The target is a muconolactone isomerase domain-containing protein from Bacteroidota. The site is a largely helical surface, bordered by strands and loops, where hydrophobic side chains lie among acidic ones.

Target sequence: MSQYMVEFDLPTVLDEGFENRIPAQRLKVEELMEKGFLLSYSLSVDRHKLWCIFKADSELEVMESISEFPLIKYMTPMITELMFHNMVAARIPLFSLN

Starting antibody Fv: VH: QVQLQESGPGLVKPSETLSLTCTVSGFSVSKSGWHWVRQAPGKGLEWLGVIFAIDLTRYNTPFTSRLTISVDTSKNQFSLKLSSVTAADTAVYYCARNSLREDGHWGQGTLVTVSS VL: EIVLTQSPDFQSVTPKEKVTITCRASQSVSKLLHWYQQKPDQSPKLLIKHASILESGIPSRFSGSGSGTDFTLTINSLEAEDAATYYCQQLYSLPLTFGQGTKLEIK

Folding the sequences together gives this model.
């Protein structure tokens, strides 16, 4: 699997259609993060830029994943394959019940 | 069963816009990615572009200024418009659903001739 | 853009023989490569997906192998109906690209 940065441009003016989709967008983001496909997301202070890091087998798979975002029609993505992505991560214990 | 069928005029005049429609049955066009591919007579296959959902598109570099792919959810169709055509655009045009997550499905193809 | 180069461009073959067609990518495509068969006046037919997975309904004499940059389609004991043009396609990176094709004919 490879890692991809997706930068989205968001609209300056938010209409009712955008606002009504925010709860579904949050659920979709949580789903992708729980499955390990979305590694991080960040929103700029002015809310004009959203950055996501995806784990995927191909650029086509990234396109397919972001097309499932309820807000995709309001956002313009630019996809860049990453050579690497390093971050400080909390160590999460794994429990086994053999 | 997913089935794809191309339709549109078989003859287009130079400098005009080539317009084709792919009718999808057995699956919702608003899901998955939908591709256009063409093949000039006696030549190889050339990928033109893809649309996901109703407006998430990527086009092959030579076509970015001339190609529009769109979706009509009410008819379960997706379409191709290629502007300013020349004889070099004469080809069989295929619509397809072709991704890593789905079975490959191709239409039967439709020949479009660009001629005066 | 990833260029796929097939070899040979053309091959005349005797029935019952083993046929090998190669596809070389200009950069790694992992295993994200498909093989298609196209007969005259027909749409391409998917034979092999993900380098080595035989599509449903395709005869077992067809097989695929490879990863990264070097891929092979093998026809084990060629039959007359296998006369066609064969294409590889990568699905790793947009734009999607095809090899130039390999035409097989029966001697």
């Amino acid at each position: 699997m490879s890692q991809y940065m997706v930068e989205f441009d968001l609209p300056t003016v938010l209409d009712e259609g955008f606002e009504n989709r925010i709860p579904a967008q949050r659920l979709k983001v949580e789903e992708l993060m729980e499955k390990g496909f979305l590694l991080s997301y960040s929103l700029s202070v002015d809310r004009h830029k959203l950055w996501c890091i995806f784990k995927a087998d191909s650029e086509l798979e990234v396109m397919e994943s972001i097309s499932e975002f309820p807000l995709i029609k309001y956002m313009t993505p630019m996809i860049t394959e990453l050579m690497f992505h390093n971050m400080v991560a909390a160590r999460i214990p794994l429990f086994s019940l053999n | 069963q997913v089935q794809l069928q191309e339709s549109g005029p078989g003859l287009v005049k130079p400098s005009e816009t080539l317009s084709l429609t792919c009718t999808v049955s057995g699956f919702s066009v608003s899901k998955s990615g939908w591709h256009w591919v063409r093949q000039a007579p006696g030549k190889g296959l050339e990928w033109l572009g893809v649309i996901f959902a109703i407006d998430l598109t990527r086009y092959n570099t030579p076509f970015t200024s001339r190609l529009t792919i769109s979706v009509d959810t009410s008819k379960n169709q997706f379409s191709l418009k290629l502007s300013s055509v020349t004889a070099a655009d004469t080809a069989v045009y295929y619509c397809a659903r072709n991704s890593l997550r789905e079975d490959g499905h191709w239409g039967q193809g439709t020949l479009v001739t660009v001629s005066s | 853009e990833i260029v796929l180069t097939q070899s040979p461009d053309f091959q005349s073959v005797t029935p019952k023989e083993k046929v090998t067609i190669t596809c070389r990518a200009s950069q790694s495509v992992s295993k994200l490569l498909h093989w298609y068969q196209q007969k005259p006046d027909q749409s391409p037919k998917l034979l092999i997906k993900h380098a080595s997975i035989l599509e449903s309904g395709i005869p077992s004499r067809f097989s695929g192998s490879g990863s990264g940059t070097d891929f092979t389609l093998t026809i084990n004991s060629l039959e007359a109906e296998d006369a066609a043009t064969y294409y590889c396609q990568q699905l790793y990176s947009l734009p999607l690209t095809f090899g130039q094709g390999t035409k097989l004919e029966i001697k």

All structures and binding effects here are computed, not measured. Numbering is sequential along each chain. Binder residues are marked VH or VL, and unmarked residues are the target's.

At the start, VH F52 and VH L56 in CDR-H2 cover the helix around M63 and S67, while VL Y92 and VL L94 in CDR-L3 hold E59.

What happens to binding when the binder carries VH L56M?

Result: Predicted binding stays about level. Methionine, also hydrophobic, keeps leucine's contacts with M63, I66 and P77 but misses S67. It offers no clear advantage, so leucine stays.

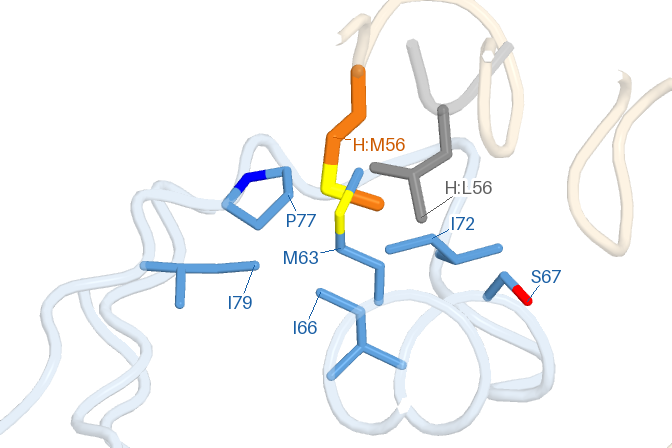
VH L56M near M63, I66 and P77, with the old side chain gray, the new one orange and target residues blue. Here and below, any dashes link polar atoms that lie close in one sampled model; some don't hold up in repeat predictions, and the text doesn't count them.

Does the VH L56K mutant bind less or more avidly than the best design so far?

Result: Less avidly, by prediction. Lysine leaves M63, I66 and S67 to lie against I72 and hydrogen-bond to the backbone of I72 and M75. These bonds apparently do not repay the lost hydrophobic cover.

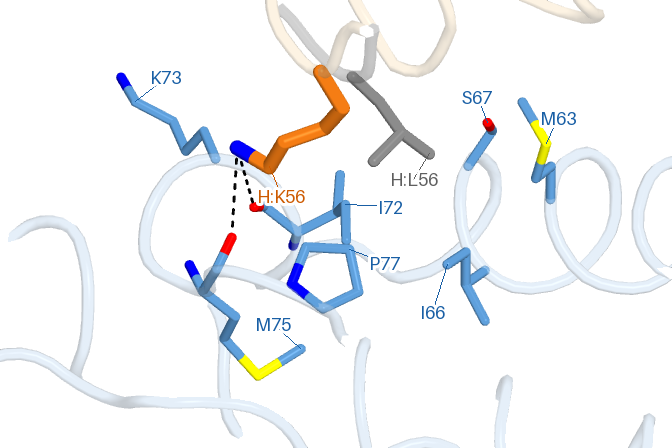
VH L56K with M63, I66, I72 and M75.

Does the VL L32K mutant gain or lose affinity?

Result: Neither; computed affinity is about the same. This CDR-L1 position still meets D57 and adds a salt bridge to E61. However, VL Y92 loses its hydrogen bonds to S2 and E81, which may cancel the benefit. The change is not kept.

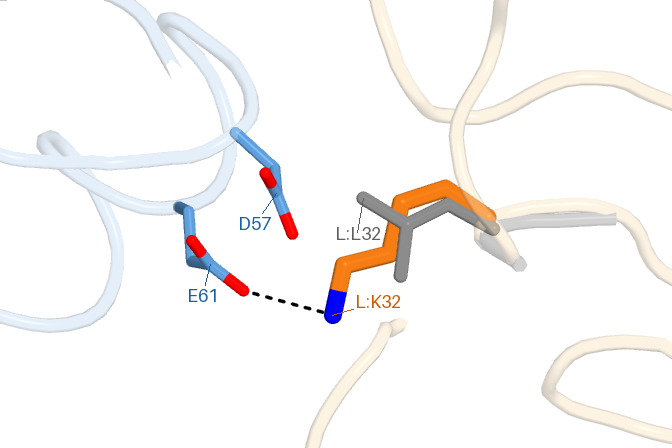
VL L32K with D57 and E61, the old binder overlaid on the new pose.

Is it true that VH L100N would impair recognition?

Result: Not true; recognition is predicted to improve. In CDR-H3, leucine only grazes S58, whereas asparagine hydrogen-bonds to it, suggesting that a small polar group suits this spot. VH R58 also gains a hydrogen bond to the P77 backbone. The change is carried forward.

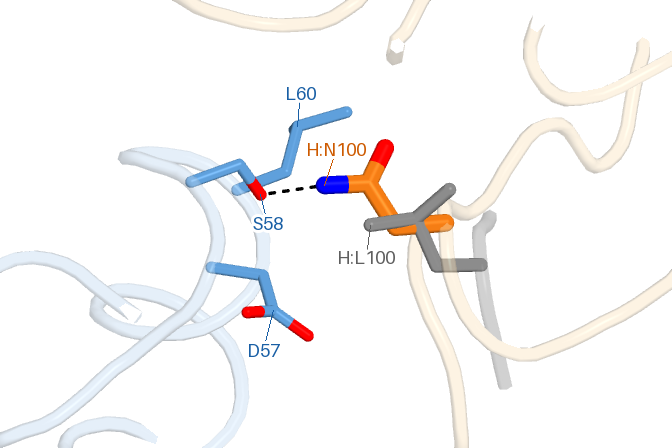
VH L100N with D57, S58 and L60.

Any binding penalty from VL S93L?

Result: Yes, a predicted penalty. Serine and leucine both merely brush E59, so the added bulk in CDR-L3 earns no new contact. The cost may be indirect: VL Y92 no longer rests against E81, and VH R58 loses its bond to P77.

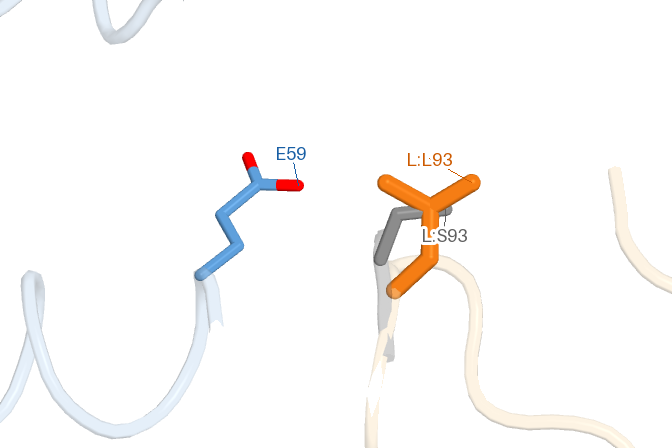
VL S93L beside E59.

What happens to binding with VH N98F?

Result: Predicted binding improves. This CDR-H3 position goes from skimming L60 to having no stable target contact. VH N100 gains a hydrogen bond to E61, and VH E102 no longer sits near the like-charged E64, but VH R101 loses its salt bridge to E64. These mixed shifts do not clearly explain the gain. The change is kept.

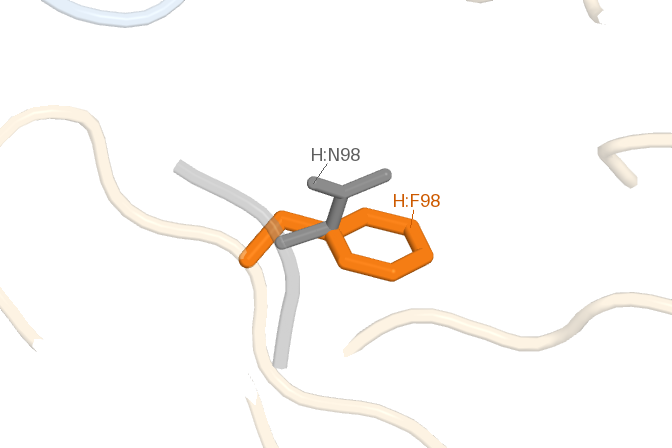
VH N98F, with no target residue near enough to draw.

Does the VL Y92N mutant bind less or more avidly than the best design so far?

Result: Less avidly, as modelled. Tyrosine hydrogen-bonds to S2 and E81, leans on D57 and E81, and pairs its backbone with that of E59. Asparagine makes only glancing contacts, and VL L94 also loses its backbone bond to E59. The ring's reach seems to matter.

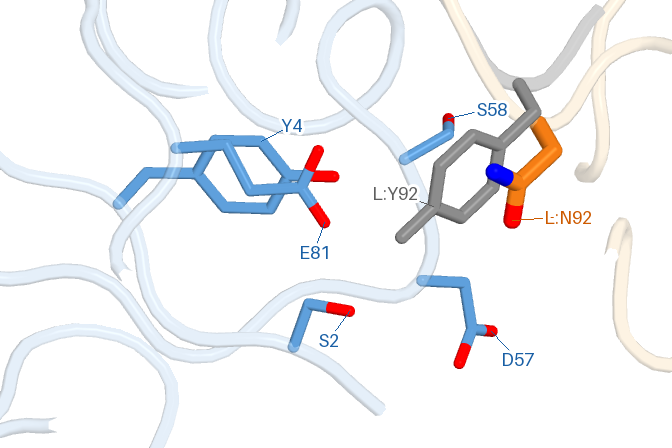
VL Y92N with S2, Y4, D57 and E81.

Does the VH L56H mutant gain or lose affinity?

Result: It is predicted to lose affinity. Like lysine, histidine trades M63, I66 and S67 for hydrogen bonds to the I72 and M75 backbone. VH F52 also slips from L60 and E64 toward I66 and P77. A polar group here appears to draw the loop out of place.

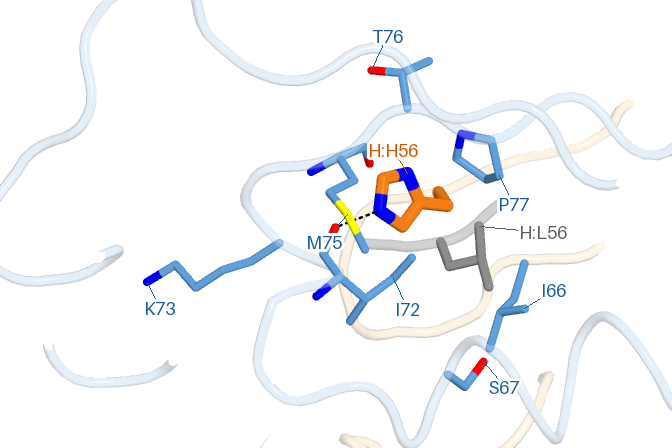
VH L56H with I66, I72, M75 and P77.

Is it true that VH D55Q with VH L56F would impair recognition?

Result: True, modelled recognition is impaired. Glutamine turns a faint contact with K73 into a hydrogen bond to its backbone, but phenylalanine abandons M63, I66 and S67, settling against I72, T76 and P77. The ring may be too bulky for leucine's place, though neither change is tested alone.

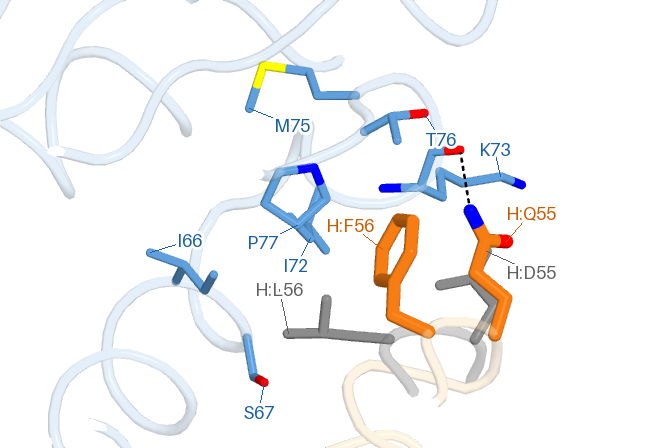
VH D55Q and VH L56F with I72, K73, T76 and P77.

Any binding penalty from VH L56I with VH N100G?

Result: Yes, a large predicted penalty. Isoleucine keeps P77 but exchanges M63, I66 and S67 for I72, while glycine gives up the hydrogen bond to E61. Altered branching, the missing bond or a looser CDR-H3 could each contribute.

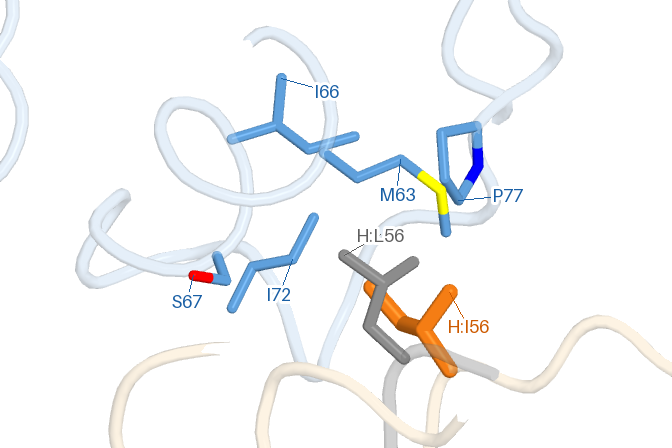
VH L56I with M63, I66, I72 and P77.

What happens to binding when the binder carries VH L56V and VH R58K?

Result: Predicted binding deteriorates. Lysine touches M63 as arginine does. Valine reaches S67 and I72 but loses M63, I66 and P77, so its shortness is a plausible, unproven cause.

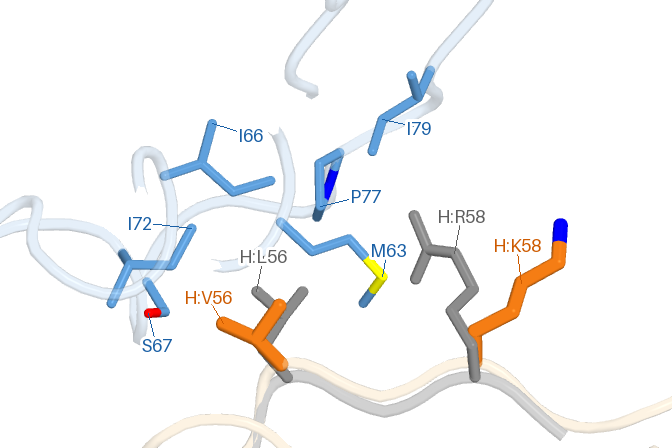
VH L56V and VH R58K with M63, S67, I72 and P77.

Does the VH H35L mutant bind less or more avidly than the best design so far?

Result: Less avidly, by prediction. The CDR-H1 histidine sits against L60, whereas leucine finds no lasting contact. The binder shifts, losing the hydrogen bonds from VH N100 to E61 and from VL Y92 to S2. Histidine may help set its orientation.

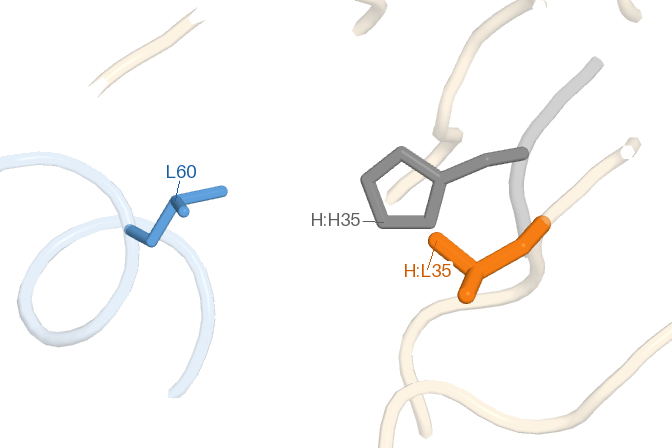
VH H35L beside L60.

Does the mutant with VH A53P and VH I54Q gain or lose affinity?

Result: It gains greatly in predicted affinity. Proline nestles against S67, which alanine hardly reaches. Glutamine, replacing an isoleucine with no consistent contact, hydrogen-bonds to the backbone of S67 and F69 and lies along I72. VL L94 and VL L96 also close onto L60. Proline may stiffen CDR-H2 while the amide satisfies exposed backbone at the helix end. Both changes are carried forward.

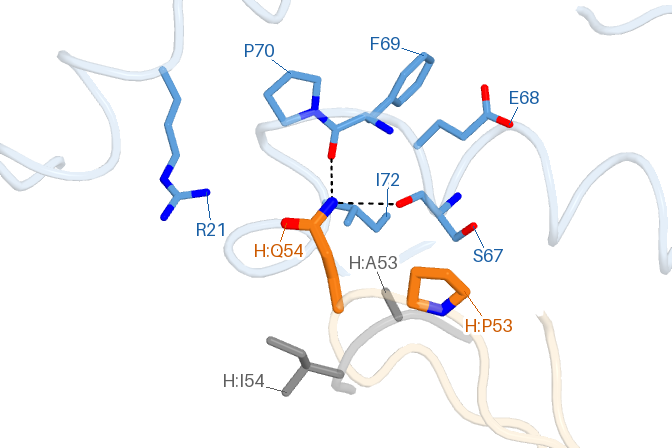
VH A53P and VH I54Q with S67, F69 and I72.

Is it true that VH Q54Y with VL L32S would impair recognition?

Result: True, and the predicted loss is large. Tyrosine contacts I72 and K73 but lacks glutamine's bonds to S67 and F69. Serine scarcely reaches D57 and S58, where leucine rests. Either loss could matter.

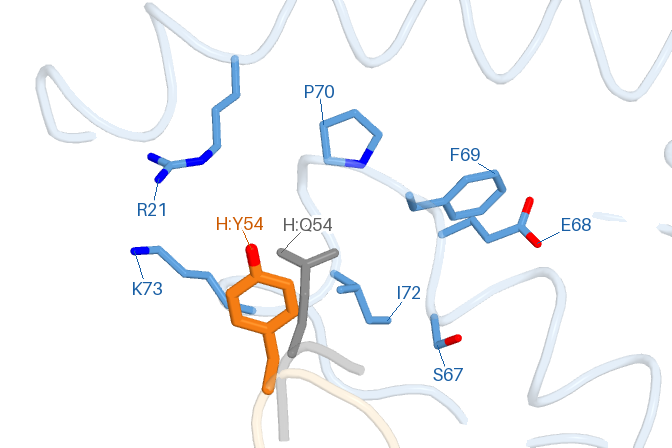
VH Q54Y with S67, F69, I72 and K73.

Any binding penalty from VH Q54F?

Result: Yes, a large computed penalty. Phenylalanine retains I72 but cannot hydrogen-bond to the S67 and F69 backbone, and VH P53 parts from S67. This single change isolates glutamine's importance and suggests that hydrophobic contact cannot replace its bonds.

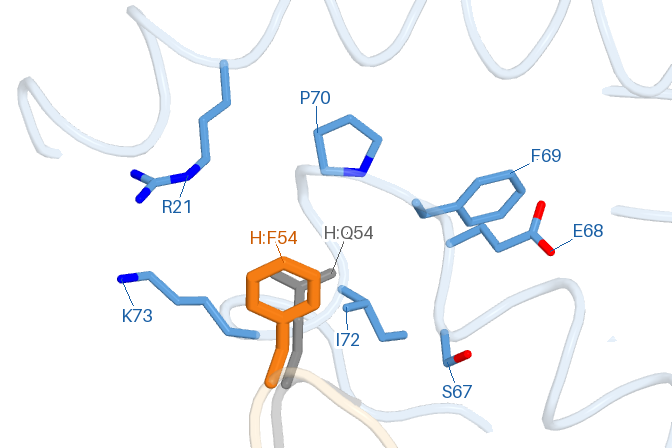
VH Q54F with S67, F69 and I72.

What happens to binding with VH R58K alone?

Result: Predicted binding stays about level. Lysine loses the bond to the P77 backbone and most contact with M63, so these seem dispensable. That points to valine as the problem in the earlier pair, although the background differs. Arginine stays.

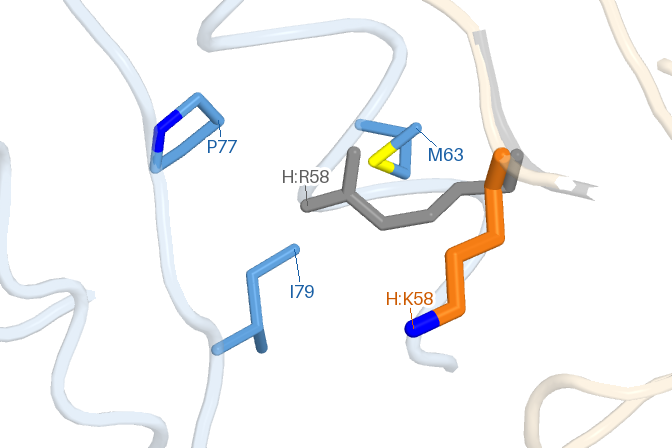
VH R58K with M63, P77 and I79.

Does the mutant with VH F52L and VH Q54W bind less or more avidly than the best design so far?

Result: Far less avidly, as modelled. Leucine keeps M63 and E64 but loses L60 and S67. Tryptophan, like the other aromatic replacements, touches I72 without bonding to the backbone. The share of each change is unknown.

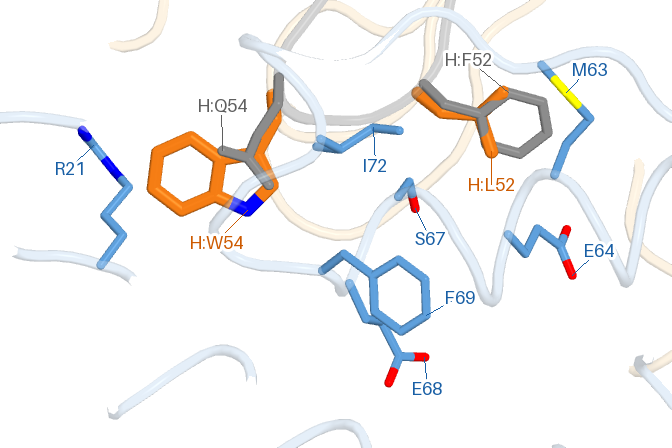
VH F52L and VH Q54W with M63, E64, S67, F69 and I72.

The best design overall carries VH A53P, VH I54Q, VH N98F and VH L100N. It is predicted to bind far better than the start, with a confidently modelled interface.

Final sequence: VH: QVQLQESGPGLVKPSETLSLTCTVSGFSVSKSGWHWVRQAPGKGLEWLGVIFPQDLTRYNTPFTSRLTISVDTSKNQFSLKLSSVTAADTAVYYCARFSNREDGHWGQGTLVTVSS VL: EIVLTQSPDFQSVTPKEKVTITCRASQSVSKLLHWYQQKPDQSPKLLIKHASILESGIPSRFSGSGSGTDFTLTINSLEAEDAATYYCQQLYSLPLTFGQGTKLEIK

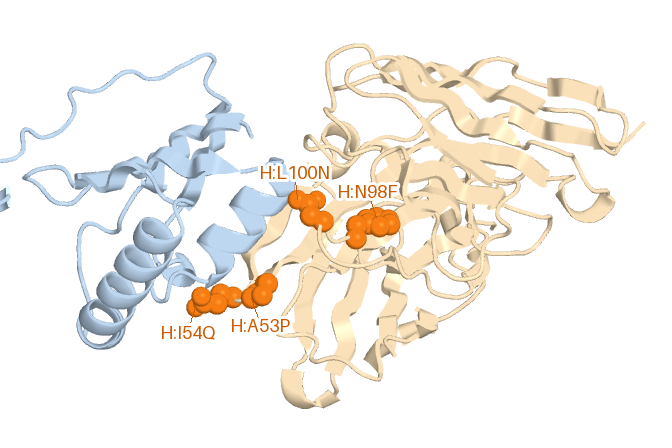
The final complex, with the target pale blue, the binder pale orange and the changed side chains as orange spheres.

The predictions favor hydrophobic cover over L60, M63, I66 and P77, with hydrogen bonds around its edge. VH F52 and VH L56 supply much of that cover, while VL L91, VL L94 and VL L96 gather around L60. At VH position 56, leucine or methionine suits; mutants with polar, aromatic or beta-branched residues fare worse, though several carry a second change.

At the edge, they favor the amide of VH Q54, beside VH P53, for the S67 and F69 backbone, the small polar VH N100 for E61, and the long reach of VL Y92 for S2 and E81. VH F98 helps, apparently indirectly. They argue against aromatics at VH position 54 and against leucine in place of VH H35 or VL S93. An added salt bridge or hydrogen bond is not expected to be enough when established contacts are lost with it.